# Mutational analysis of a nanobody against acetolactate synthase 2 small subunit

The target is the bacterial acetolactate synthase 2 small subunit: MNNYKLIIMTDDRQVVLERILQVTRYRGFLINGINAQVNTGNQIATIELYVSSERPIELLIDQINKLIDIKGVKVDNKAENNSAQQHSA

The starting binder is a nanobody, numbered sequentially along its chain: EVQLVESGGGLVQPGGSLTLSCAASGSIFRALIMAWYRQAPGKKRELVAGIKGGGGTRYMDSVKGRFTISRDNAKNSVYLQMNSLRAEDTAVYYCAASYFAGSPDPDYWGQGTLVTVSS

Folding the sequences together gives this model.
């Protein structure tokens, strides 16, 4: 079981947030937490999504990147520094 | 932290072709938006081509139809195929990576590779 924090930026937080959660759950990632904030200057939403799964995080990244309003996704996890635990996944 | 290493630059005649390559390390590559920029002497650095993790591409007008950007997520690499080269394509070409579209500057830059188009 691996834990990840994703930072996702998007233009339309209402519809996109629902789609992010749907894709995450449907693809077998357990959602441990979420925080969404809007930059008042440009109306860009930043979503912090905390997930865990036995599945590779790349599968979720690929699905999120297919969503139309996504500006990008960053994994804020030092997985390469913890590669010994990563190998069990 | 991401490290980007370009290769493939060199001297080529007008009308010729070159392929630039960029190898990325230190991050989950498929999450990165990759791009090529170029800077000619005395000019501002300009976006040449970009490619999202999902494969969507964009090009500056002067290179459309001549240049093709592509990526190989299994090899953590991005490529720029440059055909029908012209003297005005002479520049240092930079590989760049960004986490998010619309940022004013990329998050990471390579060292650059020189392309010279000359007789």
């Amino acid at each position: 079981m691996n834990n990840y924090k994703l930072i996702i930026m998007t233009d339309d937080r209402q519809v996109v947030l629902e789609r992010i959660l749907q894709v995450t759950r449907y693809r077998g990632f357990l959602i441990n937490g979420i925080n969404a904030q809007v930059n008042t200057g440009n109306q860009i939403a930043t979503i912090e999504l905390y997930v865990s799964s036995e599945r590779p995080i790349e599968l979720l990244i690929d699905q999120i990147n297919k969503l139309i309003d996504i500006k990008g996704v960053k994994v804020d996890n030092k997985a390469e520094n913890n590669s010994a635990q990563q190998h069990s996944a | 932290e991401v490290q980007l290493v370009e290769s493939g630059g060199g001297l080529v005649q007008p009308g010729g072709s070159l392929t630039l390559s960029c190898a990325a390390s230190g991050s989950i590559f498929r999450a990165l938006i990759m791009a090529w920029y170029r800077q000619a002497p005395g000019k501002k650095r300009e976006l040449v081509a970009g490619i999202k993790g999902g494969g969507g591409t964009r090009y500056m007008d002067s290179v459309k139809g001549r240049f093709t950007i592509s990526r190989d997520n299994a090899k953590n690499s991005v490529y720029l195929q440059m055909n029908s080269l012209r003297a005005e394509d002479t520049a240092v070409y930079y590989c760049a990576a960004s986490y998010f579209a619309g940022s004013p500057d990329p998050d990471y830059w390579g060292q650059g590779t020189l392309v010279t188009v000359s007789s």

All structures and binding effects described here come from computation, not measurement.

(1) Gly26Glu + Tyr99Glu is classified as affinity-reducing in the prediction, so the starting design remains the incumbent. Binder Gly26 in CDR1 has no lasting contact, while Tyr99 in CDR3 rests against target Lys74. Glutamate could in principle pair with that lysine, but the variant has no reliable bound structure.

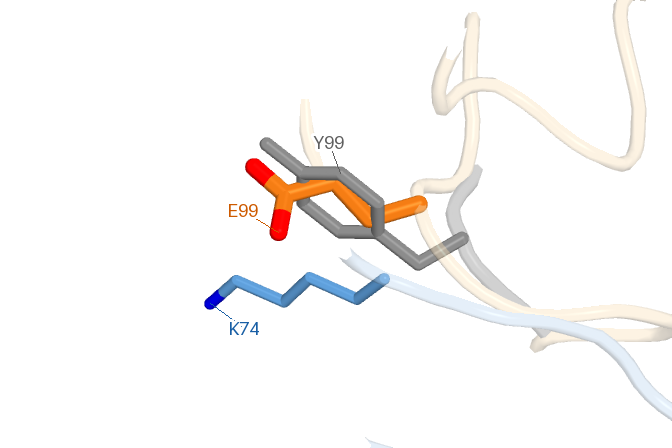
Tyr99Glu near target Lys74, overlaid on the earlier pose, with the old side chain gray, the new one orange and the target residue blue. In every panel, a dashed line is a polar contact in that particular model; the discussion ignores those that don't recur across predictions.

(2) Ile28Tyr + Gly54Ser + Ala101Ser is predicted to be a far better binder and becomes the incumbent. Binder Ile28 touches target Ile61 and Val75, whereas the larger tyrosine spans from Ile57 and Glu58 on the target's helix to Val75 on its strand. Binder Ser101 keeps the backbone-to-backbone hydrogen bond with target Lys71 and adds a side-chain bond to that backbone. Ser54 in CDR2 has no steady partner, so the other two mutations are the likelier contributors.

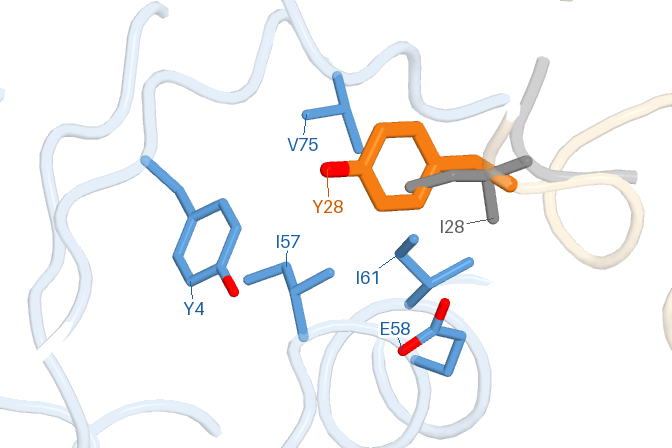
Ile28Tyr among target Tyr4, Ile57, Glu58, Ile61 and Val75.

(3) The computed effect of Gly102Asn + Asp105Glu is to boost binding, and both mutations are carried forward. Binder Asn102 lies against target Lys71, where glycine made no lasting contact, while position 105 stays unengaged. The added packing may explain the gain.

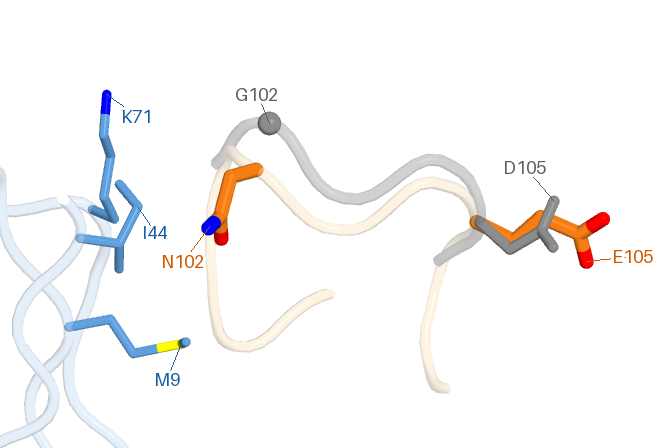
Gly102Asn + Asp105Glu with target Met9, Ile44 and Lys71.

(4) On this prediction, Tyr28Ala + Arg30Glu would make binding much weaker. In the incumbent, Tyr28 now covers target Ile57, Ile61 and Val75, and binder Arg30 lies along target Glu58 and forms a salt bridge with Asp62. The variant cannot be placed confidently, plausibly because it removes the ring and sets a negative charge against an acidic helix.

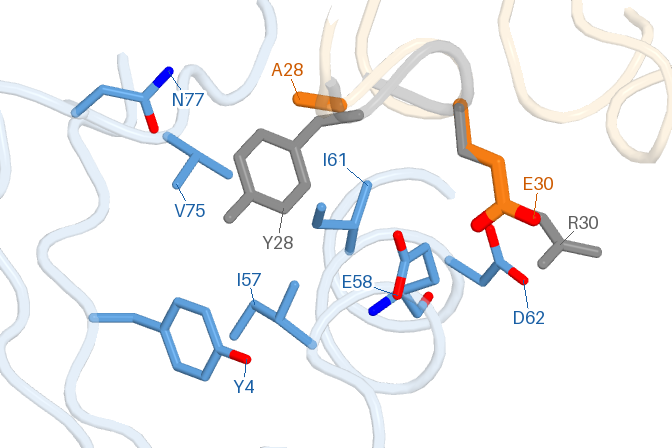
Tyr28Ala + Arg30Glu on the earlier pose, with target Ile57, Glu58, Ile61, Asp62 and Val75.

(5) After Arg30Tyr + Phe100Leu + Asn102Leu, the modelled interface is far less stable, with no dependable pose. The incumbent's Phe100 sits on target Ile7, Met9 and Lys71 through Lys74, a broad surface that leucine may fill poorly. The binder also gives up its salt-bridging arginine and the asparagine beside target Lys71, so the cause is unresolved.

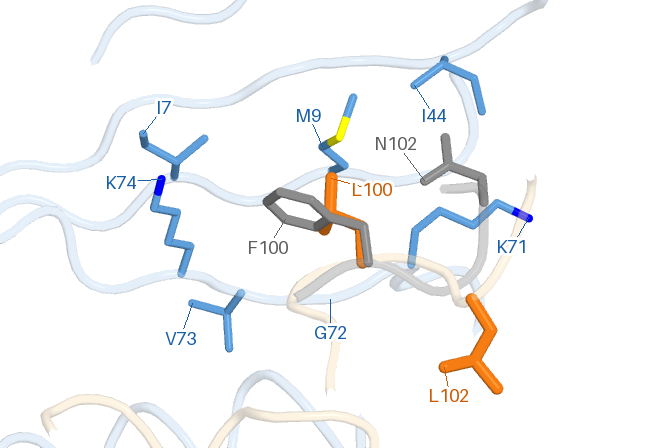
Phe100Leu + Asn102Leu on the earlier pose, with target Ile7, Met9 and Lys71 through Lys74.

(6) The Tyr28Leu + Tyr99Gln + Ser101Tyr variant shows greatly reduced predicted binding, and its placement is uncertain. Two contacting rings are removed from the binder, and a bulky one replaces the serine bonded to the backbone of target Lys71. Either lost packing or crowding could be responsible.

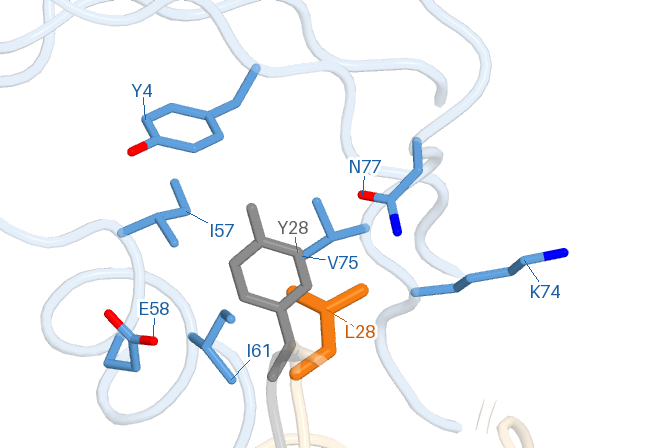
Tyr28Leu on the earlier pose, with target Ile57, Ile61 and Val75.

(7) Tyr28Thr + Arg30Ser is computed to be strongly affinity-reducing. Binder Thr28 reaches only target Glu58, leaving the hydrophobic patch, and Ser30 merely grazes target Asp62 and Asn65. Binder Ala31 also loses its contact with target Val73. Both new side chains appear too short for the old roles.

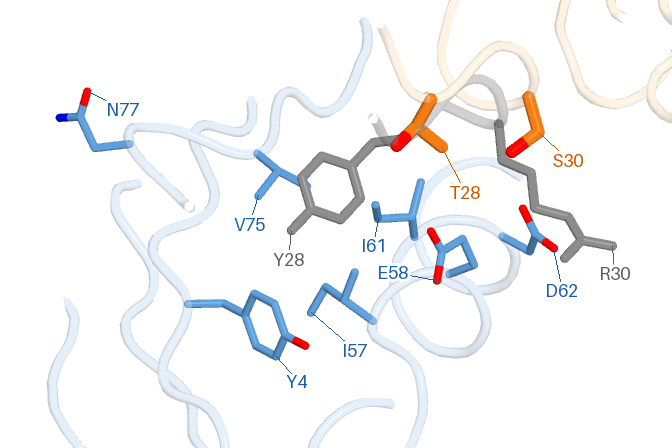
Tyr28Thr + Arg30Ser with target Ile57, Glu58, Ile61, Asp62 and Val75.

(8) Tyr28Phe + Phe100Pro is expected to be a far worse binder and yields no trustworthy complex. Binder position 28 loses only a hydroxyl, whereas proline removes the ring covering the target's strands and constrains CDR3. Proline is the likelier cause, although it is not tested alone.

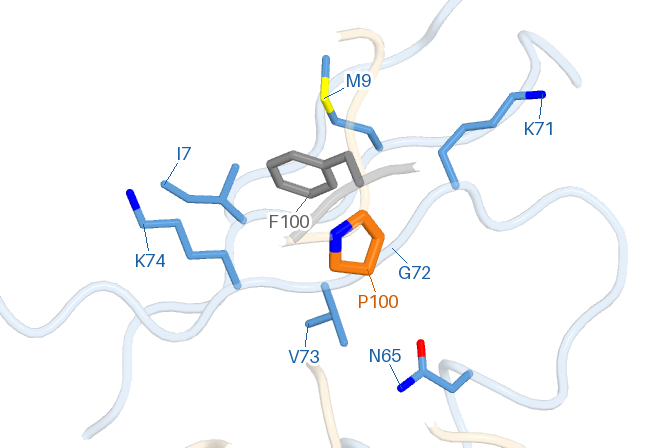
Phe100Pro on the earlier pose, with target Ile7, Met9 and Lys71 through Lys74.

(9) What Tyr28His + Arg30Tyr + Ser101Gln does in the model is reduce binding sharply. Binder His28 retains only target Val75, and Tyr30 meets target Glu58 and Ile61 without a salt bridge. Binder Gln101 keeps the main-chain bond to target Lys71 but lacks serine's second bond, and Ala31 separates from target Val73.

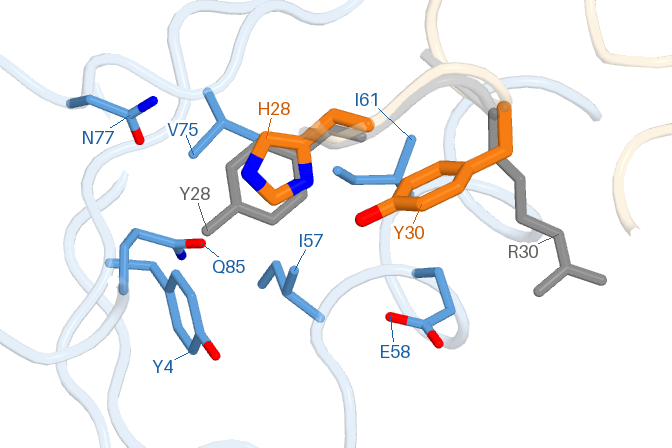
Tyr28His + Arg30Tyr with target Ile57, Glu58, Ile61 and Val75.

(10) Tyr28Ile + Ser54Gly + Ser101Ala, which reverses variant 2, would make predicted binding much weaker. Binder Ile28 misses target Ile57, Ala101 has no hydroxyl to offer target Lys71, and Ala31 leaves target Val73. Extra packing of binder Arg30 against target Asp62 evidently does not compensate.

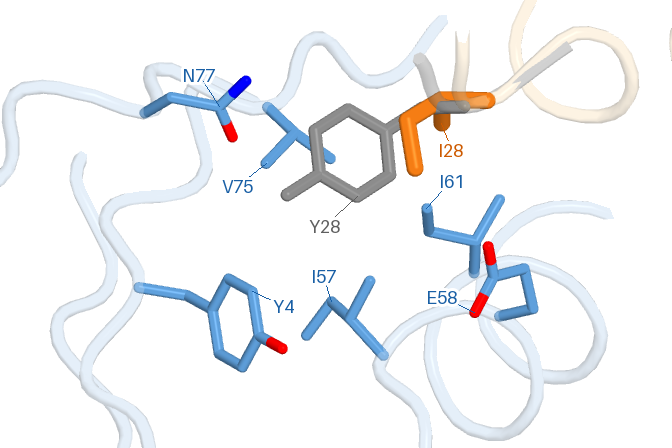
Tyr28Ile with target Ile57, Glu58, Ile61 and Val75.

(11) The interface after Tyr28Leu + Arg30Ser + Ser54Tyr is predicted to be less stable. Binder Leu28 trades target Ile57 for Glu58, while Ala31 and Asn102 lose target Val73 and Lys71, respectively. Binder Ser30 and Tyr54 both hydrogen-bond to target Asp62, and Tyr54 also leans on target Asp62 and Lys66, perhaps partly offsetting the missing salt bridge.

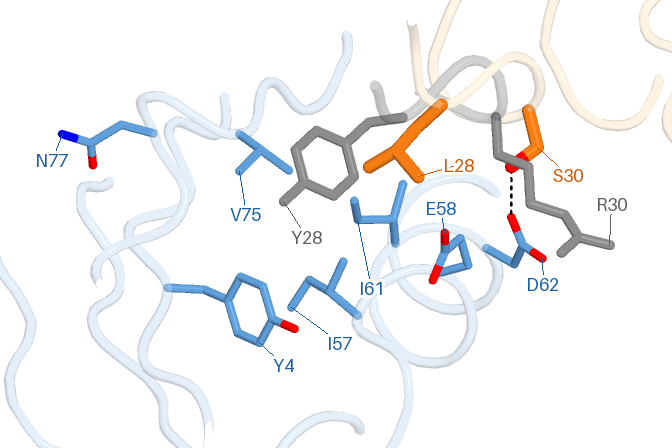
Tyr28Leu + Arg30Ser with target Ile57, Glu58, Ile61, Asp62 and Val75.

(12) The Gly56Arg + Tyr99His variant shows improved computed binding and becomes the incumbent. Binder His99 rests on target Lys74 as tyrosine did, and Arg56 in CDR2 finds no consistent partner. These contacts do not explain the gain.

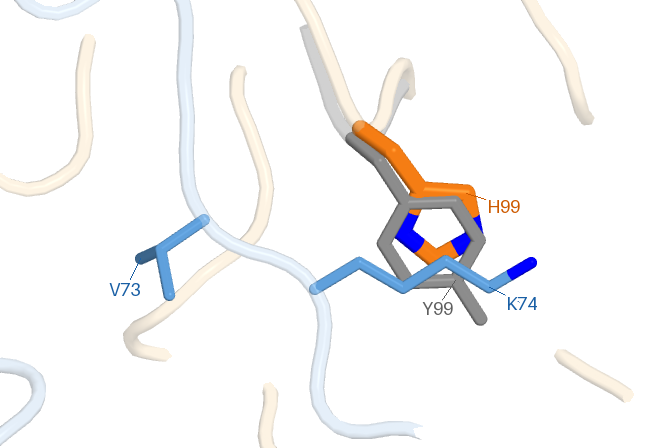
Tyr99His with target Val73 and Lys74.

(13) Arg30Tyr + His99Glu is classified by the prediction as strongly affinity-reducing. Binder Glu99 gains a salt bridge with target Lys74, but position 30 loses both its bridge to target Asp62 and the backbone hydrogen bond it makes to target Asn65 in the incumbent. Binder Tyr28 and Ala31 also release target Ile61 and Val73, respectively. The CDR1 losses seem to outweigh the new charge pair.

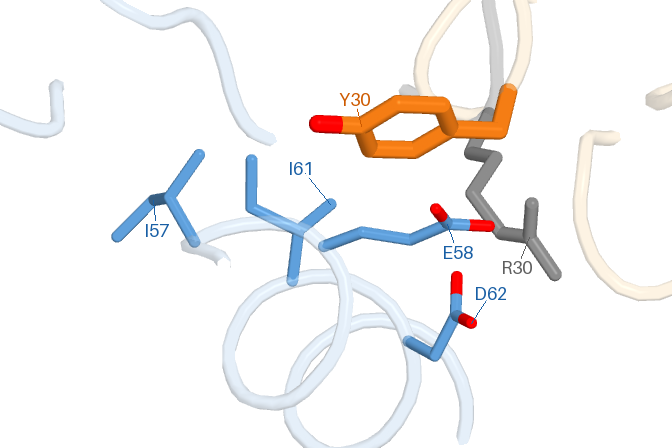
Arg30Tyr with target Ile57, Glu58, Ile61 and Asp62.

(14) Ile33Gln + Phe100Pro is modelled as a far worse binder, with no convincing pose. Binder Ile33 only brushes target Lys71, whereas the incumbent's Phe100 now includes target Ile8 in its broad footprint. As in variant 8, replacing this ring with proline is the more probable cause.

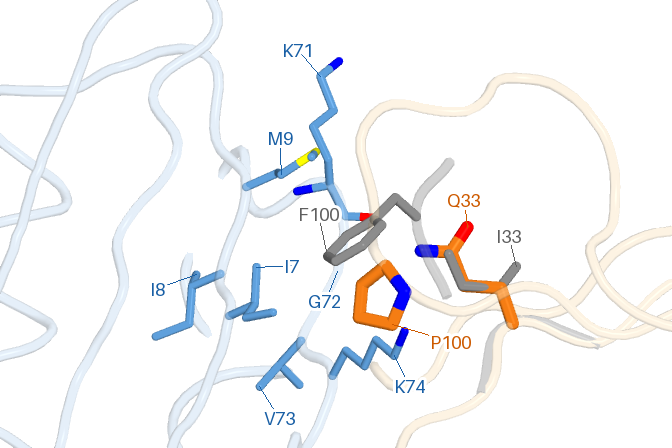
Ile33Gln + Phe100Pro on the earlier pose, with target Ile7 through Met9 and Lys71 through Lys74.

(15) The expected effect of Tyr28Ile + Ser54Tyr is a large reduction in binding. Binder Ile28 contacts target Glu58 instead of Ile57, Tyr54 reaches target Lys66, and Ala31 again loses target Val73. A branched aliphatic side chain may seat CDR1 less well than a flat ring.

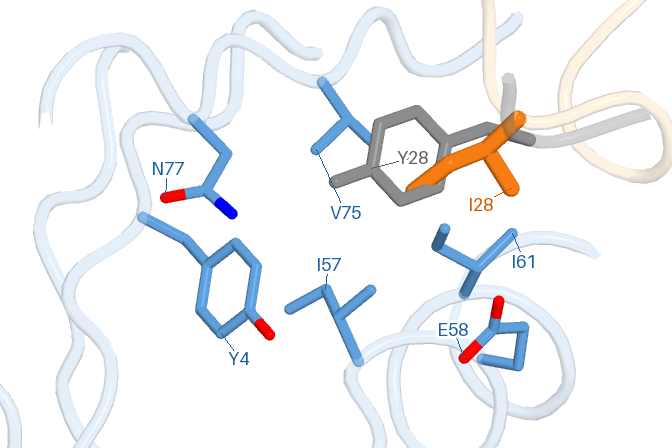
Tyr28Ile among target Tyr4, Ile57, Glu58, Ile61 and Val75.

(16) On this prediction, Tyr28Met + Phe100Met would make binding far weaker, and no bound arrangement is well supported. Methionine is hydrophobic but flexible, so the target patches around Val75 and Ile7 may need ring shape as well as nonpolar character.

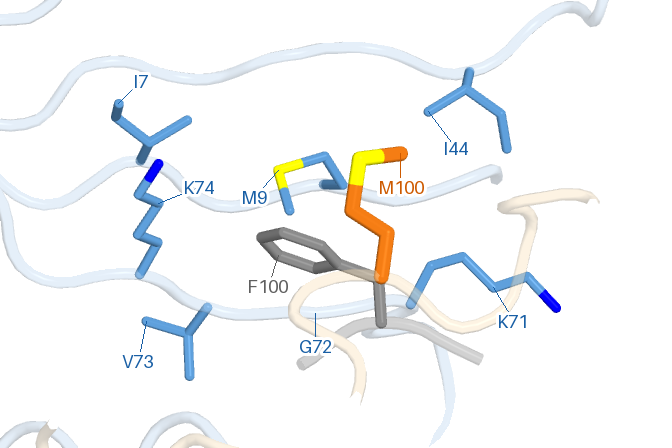
Phe100Met with target Ile7, Met9, Ile44 and Lys71 through Lys74.

(17) After Arg30Ser + Ser101Ala, the computed interface is less stable. Binder Ser30 preserves the backbone bond to target Asn65 but not the salt bridge or helix packing. Binder Ala101 loses the side-chain bond to target Lys71, and Ala31 parts from target Val73. The surviving backbone bonds and aromatic rings may limit the damage.

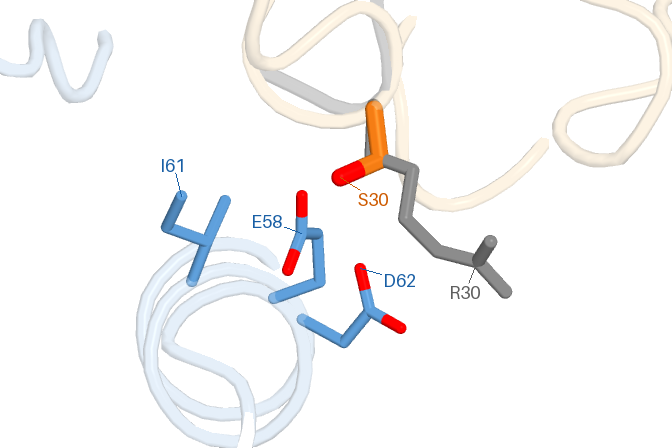
Arg30Ser with target Glu58, Ile61 and Asp62.

(18) The Tyr28Ile + Arg30Ser + His99Tyr variant shows greatly reduced binding in the model. Binder Ile28 reaches all of tyrosine's partners, and Tyr99 still meets target Lys74. However, binder Ser30 only skims the helix, Ala31 loses target Val73, and Phe100 loses target Lys71. Covering the hydrophobic patch is apparently not sufficient.

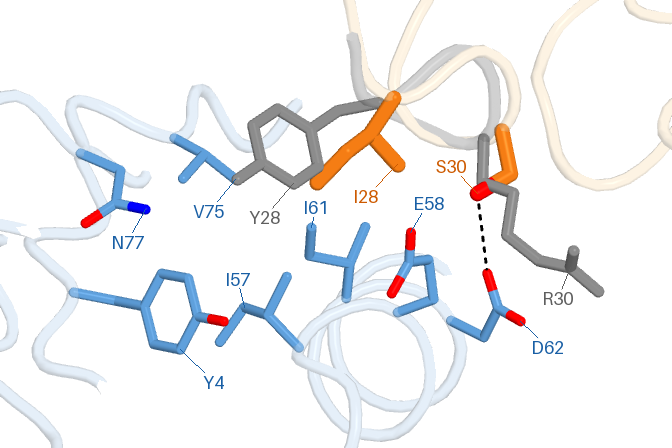
Tyr28Ile + Arg30Ser with target Ile57, Glu58, Ile61, Asp62 and Val75.

(19) Gly53His + Ser101Asp is predicted to be strongly affinity-reducing. Binder His53 presses on target Asn65, while Arg30 loses its bond to that residue and Ala31 loses target Val73. Binder Asp101 keeps the main-chain bond to target Lys71 but forms no salt bridge. Serine's extra bond disappears, possibly because a carboxylate cannot donate one.

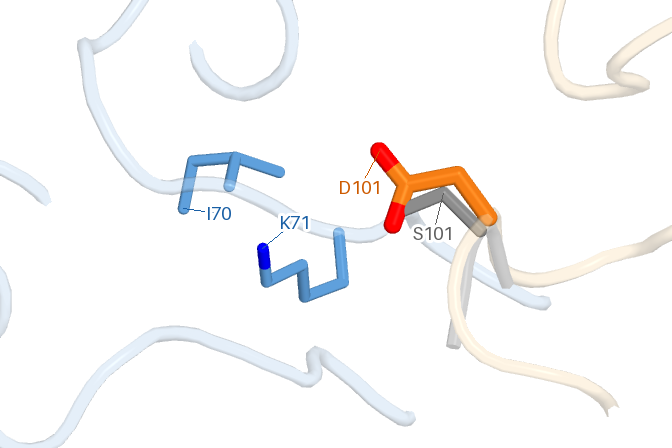
Ser101Asp with target Ile70 and Lys71.

The best design overall is variant 12: EVQLVESGGGLVQPGGSLTLSCAASGSYFRALIMAWYRQAPGKKRELVAGIKGSGRTRYMDSVKGRFTISRDNAKNSVYLQMNSLRAEDTAVYYCAASHFSNSPEPDYWGQGTLVTVSS

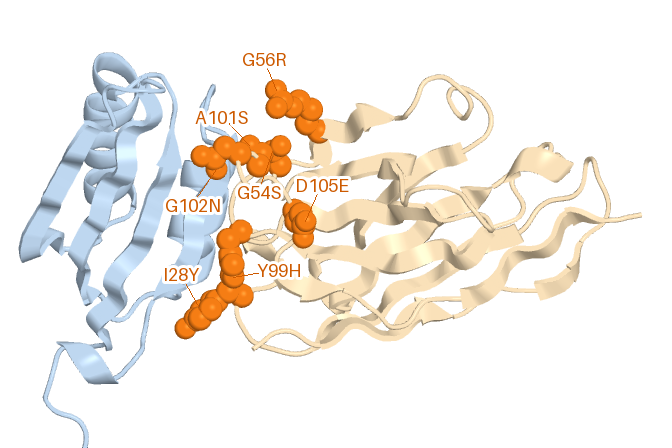
The final complex, with the target pale blue, the binder pale orange and side chains that differ from the start as orange spheres.

This design carries Ile28Tyr + Gly54Ser + Gly56Arg + Tyr99His + Ala101Ser + Gly102Asn + Asp105Glu. It is predicted to bind far better than the start, with moderate confidence in its interface. No mutation is tested alone, so individual roles are inferred.

The predictions favor two aromatic anchors on the binder: Tyr28 across target Ile57, Ile61 and Val75, and Phe100 on target Ile7 through Met9 and Lys71 through Lys74. They also favor a long, positive side chain at binder position 30 for target Asp62, and a small hydrogen-bond donor at 101 for the backbone of target Lys71. Supporting contacts come from binder Ala31 on target Ile61 and Val73, His99 on target Lys74, and Asn102 on target Lys71.

The predictions disfavor smaller or nonaromatic replacements for the anchors, proline at 100, neutral or acidic residues at 30, and bulky or acidic residues at 101. Variants that place acidic side chains beside the target's lysines also fare worse, even when a salt bridge forms.